# Reading a minibinder interface on maleylpyruvate isomerase

The target is the C-terminal, all-helical domain of maleylpyruvate isomerase from a Ralstonia species, a glutathione-dependent enzyme of the glutathione transferase family.

Target: DADGRQRVRALAAIVGCDIHPINNRRILEYLRKTFGADEAAINAWCGTWISAGFDAYEALLAVDPKRGRYSFGDTPTLADCYLVPQVESARRFQVDLTPYPLIRAVDAACGELDAFRRAAPAAQPDSA

The site is a helical surface of mixed character. Arg5 and Arg9 give one edge positive charge. Beside them, Ala12, Ala13 and Gly16 leave a shallow, small-residue surface next to Tyr82. Further along lie His20, Asn24, Arg25 and Arg26, and on the other side Pro85, Ala115, Ala119 and Ala120, with Asp114 and Arg118 close by.

The binder is an 81-residue minibinder that meets this surface with two helices and the loop between them.

Starting binder: GEEDEDEEFAELVLDLAEEVVEFEKERGPTNDPDDYEFVRWAFRIIVNLYKEYFGEDREIDEDILEEIRELFDEFLDYLRR

Modelled complex:
């Protein structure tokens, strides 16, 4: 329905517009080269923007009565397809996910599906 | 029936692929490899969801897989502008 599509798009936009682009390798390498950022500073940068986005994502999940097993309902949507890679990134940058139990539950539910596990870049035959 | 459920699932998967393409068009063109890999990850999930719905025992509609591939190719053409 139209309200559901708008909700799914809002969730996906948090990841795709507000988190992922500012943490691209071009940005991180600029911080390293130009400002001498070490690994801790890179993690803090990524954690800042991941946490800001996940605060909003978690709040949207918490108030939506149609939230189900996944970000919207009981079938994976666009939002889940974007959330799962972002959670993996959050773990790589050592972001504390304790404040986000709903995101963690959705991510865990997606991880029970081989479809999501086998899609990760590290799981691809041509990964190097 | 089972045929109706199969058709409904195929439509759900195609709608998901279309939503990714539509979302990325709204986001705008990029030549950042990380943006490309992010969307490729999403499409792998979508293809995997369709294939796993049918499991090992049931025939997969190859036309649906081709439609998903065509949607990804549309995104790639848009991305490289």
């Amino acid at each position: 329905d139209a309200d559901g599509r708008q909700r799914v798009r809002a969730l996906a936009a948090i990841v795709g517009c507000d988190i992922h682009p500012i943490n691209n390798r071009r940005i991180l390498e600029y911080l390293r080269k130009t400002f001498g950022a070490d690994e801790a500073a890179i993690n803090a940068w990524c954690g800042t923007w991941i946490s800001a986005g996940f605060d909003a994502y978690e709040a949207l999940l918490a108030v939506d009565p149609k939230r189900g097993r996944y970000s919207f309902g009981d079938t994976p949507t666009l939002a889940d397809c974007y959330l799962v890679p972002q959670v993996e990134s959050a773990r790589r940058f050592q972001v504390d996910l304790t404040p986000y139990p709903l995101i963690r539950a959705v991510d865990a539910a997606c991880g029970e599906l081989d479809a999501f596990r086998r899609a990760a870049p590290a799981a691809q035959p041509d990964s190097a | 029936g089972e045929e109706d459920e199969d058709e409904e699932f195929a439509e759900l998967v195609l709608d998901l692929a279309e939503e990714v393409v539509e979302f990325e068009k709204e986001r705008g063109p990029t030549n950042d490899p990380d943006d490309y890999e992010f969307v490729r990850w999403a499409f792998r999930i979508i293809v995997n969801l369709y294939k796993e719905y049918f499991g090992e025992d049931r025939e997969i509609d190859e036309d649906i897989l081709e439609e998903i591939r065509e949607l990804f190719d549309e995104f790639l053409d848009y991305l490289r502008r």

No affinity has been measured for any of these designs: structures and binding outcomes alike are computed predictions. Each variant below is compared with the parent sequence, meaning the best design up to that point.

## 1. E19T, R27Y and L49V

This variant makes two changes in helix 1, E19T and R27Y, and one in helix 2, L49V. The predicted binding outcome, with the parent sequence as the point of comparison, is a large loss. In the parent, Glu19 forms salt bridges with target Arg5 and Arg9, Arg27 hydrogen-bonds to the backbone of target Gly16 and packs against Cys17, and Leu49 rests on Ala115. The model of the new complex is too uncertain to read contacts from. Threonine and tyrosine do remove two charges, but the three effects can't be separated. The parent stays in place.

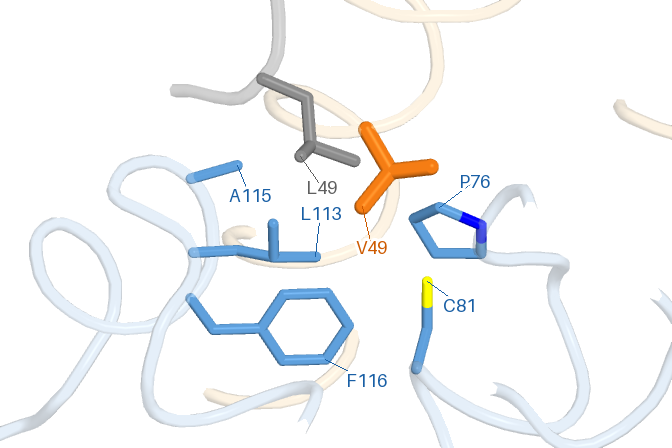
Close-up of L49V, with the old side chain in gray, the new one in orange and target residues, including Ala115 and Phe116, in blue. Dashes in these pictures mark polar contacts in a single prediction; the text follows the consensus of the predictions, so the two can differ.

## 2. E19S, D34L and W41V

Here E19S falls in helix 1, while D34L and W41V fall in helix 2. The binding outlook is strongly negative in the prediction. Glu19 again gives up its charge. Asp34 had paired with target Arg25 through both a salt bridge and a hydrogen bond to its backbone, and leucine can do neither with its side chain. Trp41 had covered Pro85, Glu88, Ala119, Ala120 and Pro121, a broad patch for the smaller valine to fill. The modelled pose is again unreliable, so the blame can't be divided, and the parent is kept.

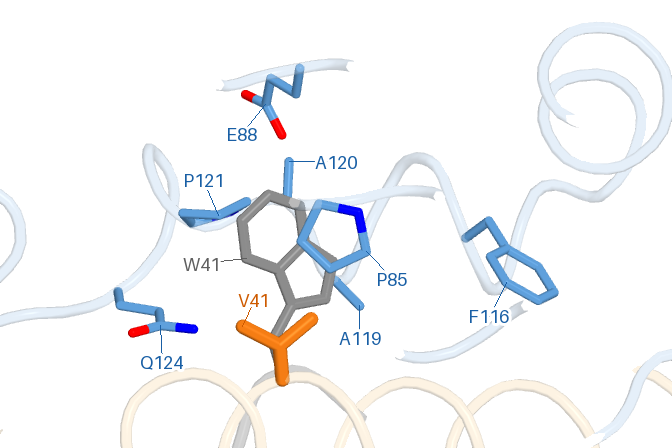
Close-up of W41V, with target residues Pro85, Glu88, Ala119, Ala120 and Pro121 among those drawn.

## 3. R27H, P33E and D34F

R27H sits near the end of helix 1; P33E and D34F sit at the start of helix 2. Where these changes are made, the binder's predicted affinity slips clearly. His27 still packs against target Cys17 but no longer hydrogen-bonds to the Gly16 backbone. Position 33 has no steady target contact before or after. Phe34 only grazes Arg25 and Arg92, where Asp34 had held Arg25 by charge and hydrogen bond. Losing that charge pairing probably hurts, though the variant doesn't isolate it. The parent remains the starting sequence.

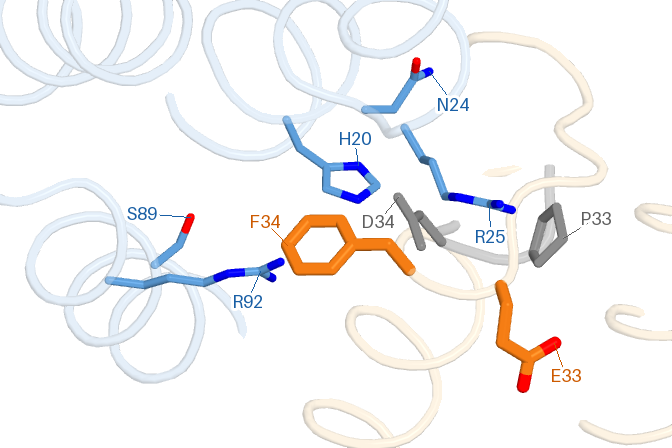
Close-up of D34F and P33E, with target residues His20, Asn24, Arg25 and Arg92 among those drawn.

## 4. L12F

The single change L12F lies early in helix 1. Predicted binding affinity following it turns out much higher. The local contact hardly explains this: leucine and phenylalanine both pack against target Thr75. Elsewhere, binder Pro33 now touches Arg25, and Asp32 exchanges a hydrogen bond with Asn24 for one with the Arg26 backbone, while Glu19 loses its salt bridge with Arg5. Phenylalanine's larger apolar surface may help, but the contacts leave the size of the gain unexplained. L12F is carried forward and becomes part of the parent sequence.

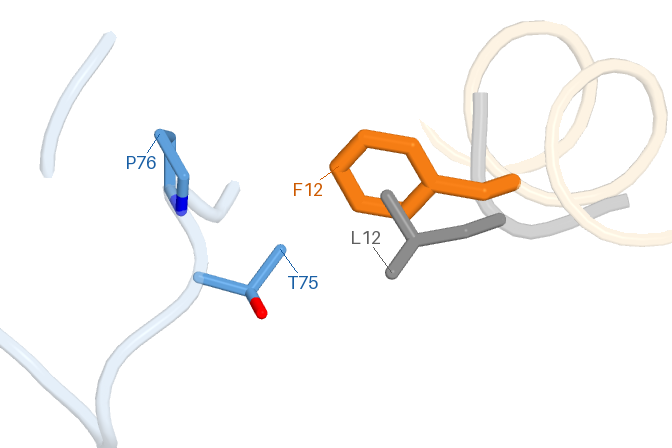
Close-up of L12F, with target residues Thr75 and Pro76 drawn.

## 5. D35T

D35T is a lone change near the start of helix 2. Versus the parent sequence, this variant is probably the weaker binder, by a clear margin. Asp35 hydrogen-bonds to target His20; Thr35 makes only slight contact with it. Threonine is polar but carries no charge, which may make it a poorer partner for histidine. Nearby, Asp32 trades its hydrogen bond to the Arg26 backbone for one to Asn24, Pro33 comes away from Arg25, and Glu19 regains its salt bridge with Arg5. That last gain evidently doesn't compensate. D35T is dropped.

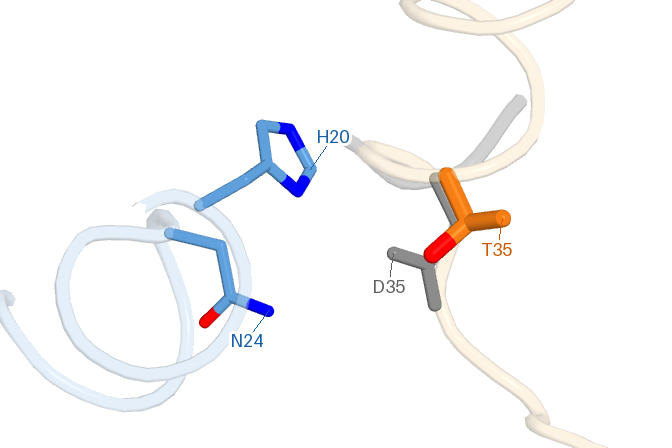
Close-up of D35T, with target residues His20 and Asn24 drawn.

## 6. F23Y, F38T and L49I

F23Y changes the middle of helix 1; F38T and L49I change helix 2. This form of the binder is predicted to grip the target far less tightly. In the parent, Phe23 lies over Ala12, Ala13, Gly16 and Tyr82 of the target, and Phe38 packs against Val15, His20, Tyr82 and Pro85. Leu49 contacts Ala115. No dependable pose emerges for the variant. Replacing an aromatic ring with small, polar threonine at position 38 is the most drastic swap chemically, but the test doesn't single it out. The parent carries on unchanged.

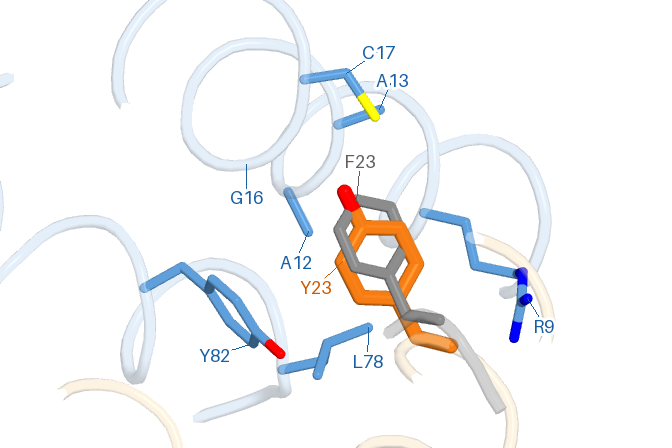
Close-up of F23Y, with target residues Ala12, Ala13, Gly16 and Tyr82 among those drawn.

## 7. R27E

R27E reverses a charge near the end of helix 1. The predicted binding outcome, set against the parent sequence, is a large loss. Arg27 hydrogen-bonds to the backbone of target Gly16 and packs on Gly16 and Cys17. Glu27 retains only the Cys17 contact. Asp32 picks up a hydrogen bond to the Arg25 backbone, without rescuing the prediction. With only one change made, the loss can be assigned to position 27, and the missing hydrogen bond is a reasonable explanation. Arg27 stays.

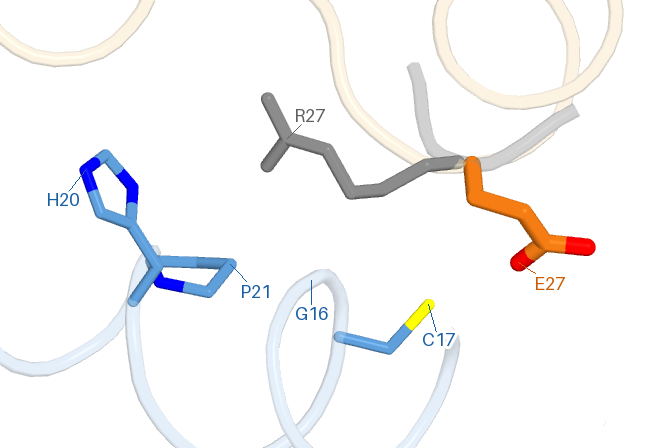
Close-up of R27E, with target residues Gly16, Cys17, His20 and Pro21 drawn.

## 8. E24V

E24V replaces a charged residue in helix 1 with an apolar one. Its binding outlook is strongly negative in the prediction. Glu24 hydrogen-bonds to target Tyr82, whereas Val24 scarcely meets it. Valine's side chain can't form a hydrogen bond, which probably accounts for part of the loss. The disturbance also spreads: Val20 loses its contact with Tyr82, and both Phe23 and Arg27 lose theirs with Gly16. The change isn't kept.

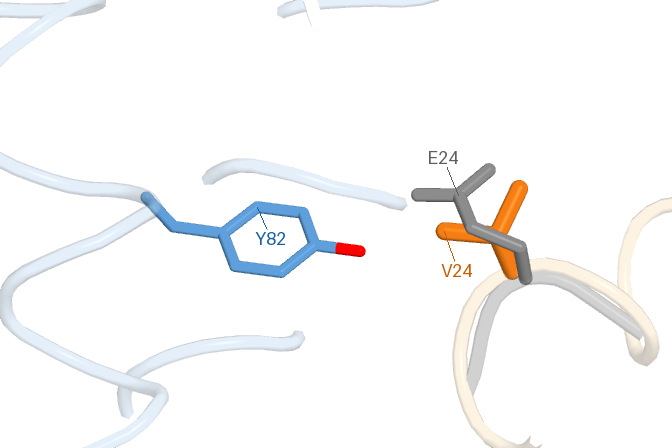
Close-up of E24V, with target residue Tyr82 drawn.

## 9. F12L, D34E and I45Q

F12L restores the original residue in helix 1, while D34E and I45Q alter helix 2. Where these changes are made, the binder's predicted affinity slips badly. Leu12 has no steady contact, although Phe12 had reached target Thr75. Glu34 keeps its negative charge, its packing and the hydrogen bond to the Arg25 backbone, but loses the salt bridge with Arg25 and the binder-backbone hydrogen bond to His20. Gln45 touches the same residues as Ile45 did: Cys81, Phe116 and Ala119. Its polar amide is probably less suited to that largely apolar patch. The three contributions remain tangled, and the parent stands.

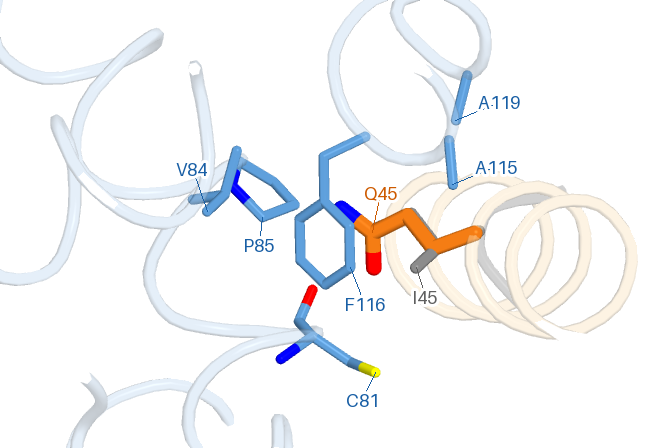
Close-up of I45Q, with target residues Cys81, Phe116 and Ala119 among those drawn.

## 10. R27N

R27N returns to the end of helix 1, this time with a neutral, polar side chain. Predicted binding affinity following the change turns out much lower. Asn27 still packs against target Cys17 but loses both the contact with Gly16 and the hydrogen bond to its backbone. Glu19 regains a salt bridge with Arg5, to no evident benefit. Asparagine is polar yet shorter than arginine, so reach may matter here as well as charge. The parent keeps Arg27.

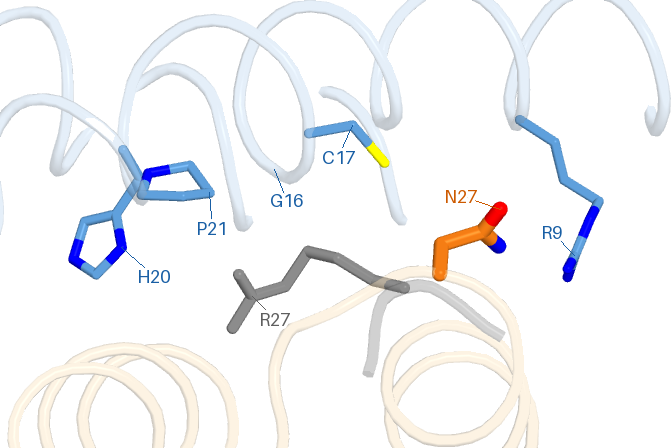
Close-up of R27N, with target residues Arg9, Gly16, Cys17, His20 and Pro21 drawn.

## 11. D32P

D32P alters the loop between the two helices. Versus the parent sequence, the variant is probably the weaker binder, and plainly so. Asp32 packs on target Asn24 and Arg26 and hydrogen-bonds to the Arg26 backbone; Pro32 has no steady contact. Proline's side chain offers neither charge nor hydrogen bonding, a likely handicap beside arginines. Pro33 also leaves Arg25 and Val20 leaves Tyr82, while Phe38 gains a contact with Gln86. The change is discarded.

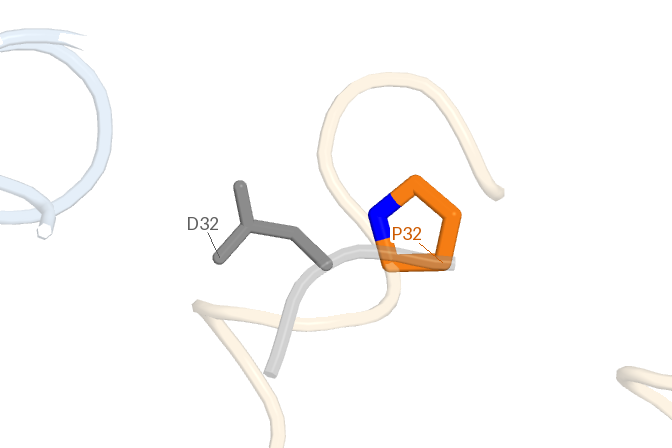
Close-up of D32P, with the old binder laid onto the new pose and no target residue close enough to be drawn.

## 12. E19M, E22D and E52M

E19M and E22D are in helix 1, and E52M is in helix 2. This form of the binder is predicted to grip the target far less tightly. Met19 packs on target Arg5 and Leu78, more firmly than Glu19 did in this parent. Asp22, however, loses the salt bridge that Glu22 made with Arg9; the charge is the same, but the side chain is shorter. Met52 still packs around Asp114, Ala115 and Arg118, without the salt bridge to Arg118 or the hydrogen bond to the Ala115 backbone. Lost charge pairing is a plausible common thread, even though Asp15 gains a salt bridge with Arg5. The parent is retained.

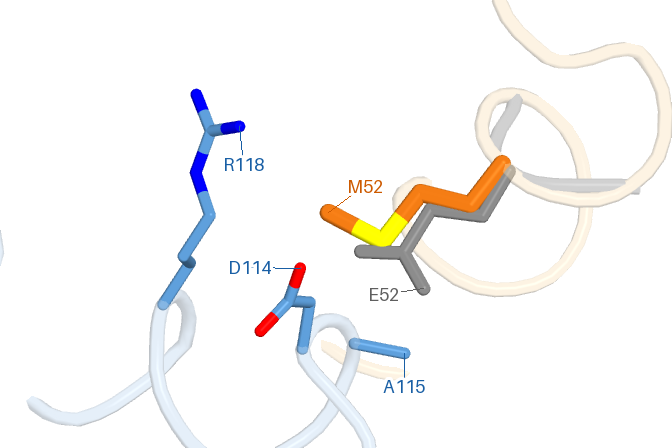
Close-up of E52M, with target residues Asp114, Ala115 and Arg118 drawn.

## 13. D34I, D35G and R44N

All three changes, D34I, D35G and R44N, are in helix 2. The predicted binding outcome relative to the parent sequence is a large loss. Asp34 had been tied to target Arg25 and His20, Asp35 to His20, and Arg44 to the Ala119 backbone, with packing on Ala119 and Gln124. The new pose can't be trusted in detail. Isoleucine and glycine both remove negative charge near His20 and Arg25, which probably counts against the variant, but no single change can be held responsible. None is kept.

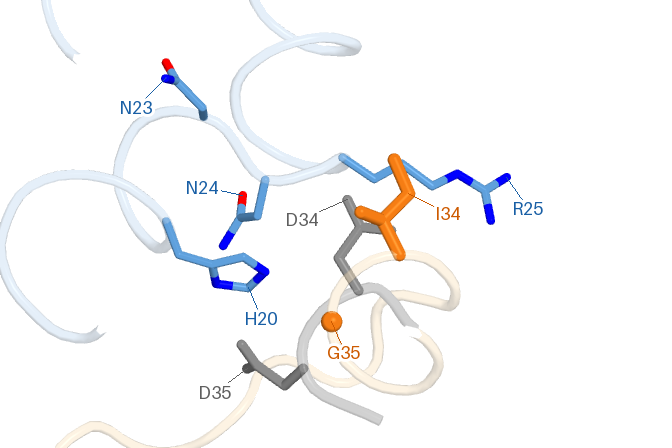
Close-up of D34I and D35G, with target residues His20, Asn23, Asn24 and Arg25 drawn.

## 14. F23N

F23N puts a small polar residue in the middle of helix 1. The binding outlook is strongly negative in the prediction. Phe23 packs against target Ala12, Ala13, Gly16 and Tyr82; Asn23 only brushes Tyr82. Because this is the sole change, the loss belongs to position 23, and the likely reason is that asparagine is too small and polar to replace the apolar cover. Phe23 remains in the parent.

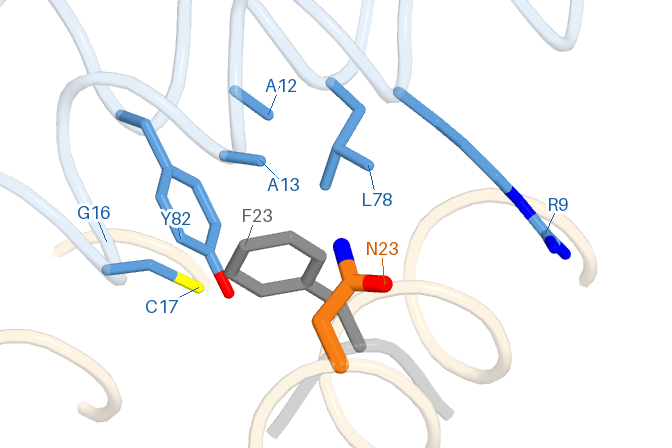
Close-up of F23N, with target residues Ala12, Ala13, Gly16 and Tyr82 among those drawn.

## 15. V20F, D34T and L49V

V20F enlarges a helix 1 side chain, while D34T and L49V modify helix 2. Where these changes are made, the binder's predicted affinity slips sharply. Phe20 touches the same target residues as Val20, Leu78 and Tyr82. Thr34 keeps a hydrogen bond to the Arg25 backbone but loses the salt bridge, the packing and the binder-backbone bond to His20. Val49 has only a faint contact with Ala115. The uncharged threonine can't replace aspartate's salt bridge, a probable but unisolated cause. The parent is unchanged.

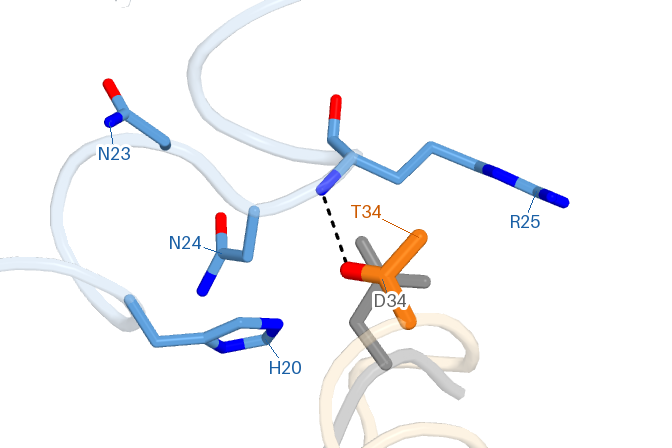
Close-up of D34T, with target residues His20, Asn23, Asn24 and Arg25 drawn.

## 16. F23L, W41Y and A42I

F23L is in helix 1; W41Y and A42I are neighbors in helix 2. Predicted binding affinity following these changes turns out clearly higher. Leu23 keeps the target contacts of Phe23 and adds Arg9. Tyr41 covers the same residues as Trp41. Ile42 packs on Cys81 and Tyr82, which Ala42 barely reached, and its larger apolar side chain may contribute. Glu19 also regains its salt bridge with Arg5, although Phe12 loses Thr75. The gain belongs to the set, not to any one member. All three changes are carried forward.

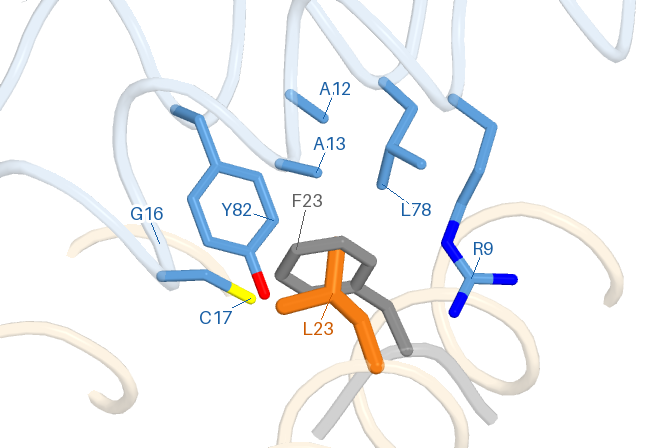
Close-up of F23L, with target residues Arg9, Ala12, Ala13, Gly16 and Tyr82 among those drawn.

## 17. L23F, F38W and E52L

L23F restores the earlier helix 1 residue, and F38W and E52L change helix 2. Versus the parent sequence, this variant is probably much the weaker binder. Phe23 loses the Arg9 contact but keeps the others. Trp38 preserves every contact of Phe38 and adds target Gln86, so extra contact alone doesn't secure a better prediction. Leu52 packs on Asp114, Ala115 and Arg118 but, being uncharged, gives up the salt bridge to Arg118, a likely cost. The changes can't be ranked individually, and the parent is kept.

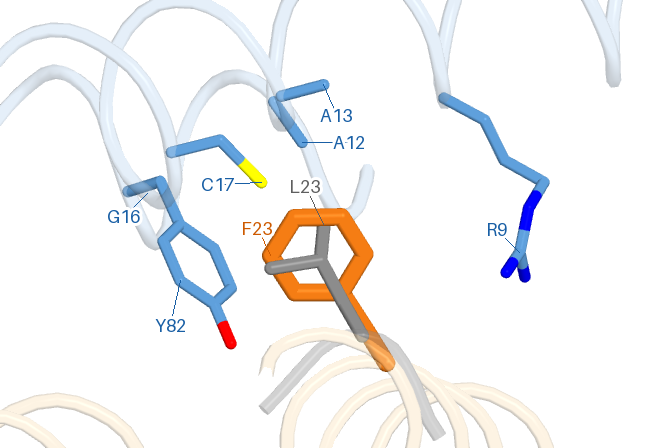
Close-up of L23F, with target residues Arg9, Ala12, Ala13, Gly16 and Tyr82 among those drawn.

## The final design

The overall best is the sequence from the sixteenth variant, which combines L12F, F23L, W41Y and A42I. Its predicted binding is far better than that of the starting binder.

Final binder: GEEDEDEEFAEFVLDLAEEVVELEKERGPTNDPDDYEFVRYIFRIIVNLYKEYFGEDREIDEDILEEIRELFDEFLDYLRR

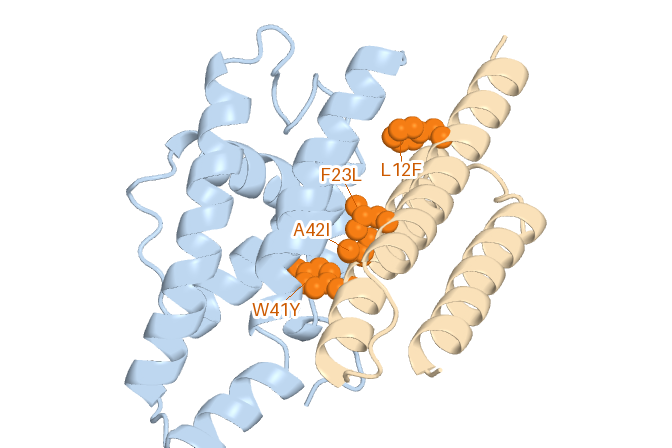
The whole final complex, with the target in pale blue, the binder in pale orange and the side chains that differ from the start shown as orange spheres.

## What this target wants from a binder

The predictions favor an apolar center framed by well-placed charges. At position 23, leucine and phenylalanine both serve over target Ala12, Ala13, Gly16 and Tyr82, whereas asparagine alone is costly. Position 38 is best left as phenylalanine on present evidence, since threonine and tryptophan appear only in losing combinations. Position 41 accepts tryptophan or tyrosine over Pro85 and Ala119, and isoleucine at 42 belongs to a successful set. Phenylalanine at 12 is strongly favored on its own, for reasons the contacts don't reveal.

The clearest polar requirements are Arg27 for the Gly16 backbone, Glu24 for Tyr82, Asp35 for His20 and Asp32 for the Asn24 to Arg26 stretch; single changes at each weaken the prediction. Asp34 toward Arg25 and Glu52 toward Arg118 look valuable too, but their replacements were always tested alongside other changes. Glu19 is less certain, because its salt bridge with Arg5 comes and goes without tracking the outcome.

What to avoid, then, is trading a paired charge for an apolar side chain, placing a small polar residue over the alanine and glycine surface, or assuming that a retained contact means retained affinity.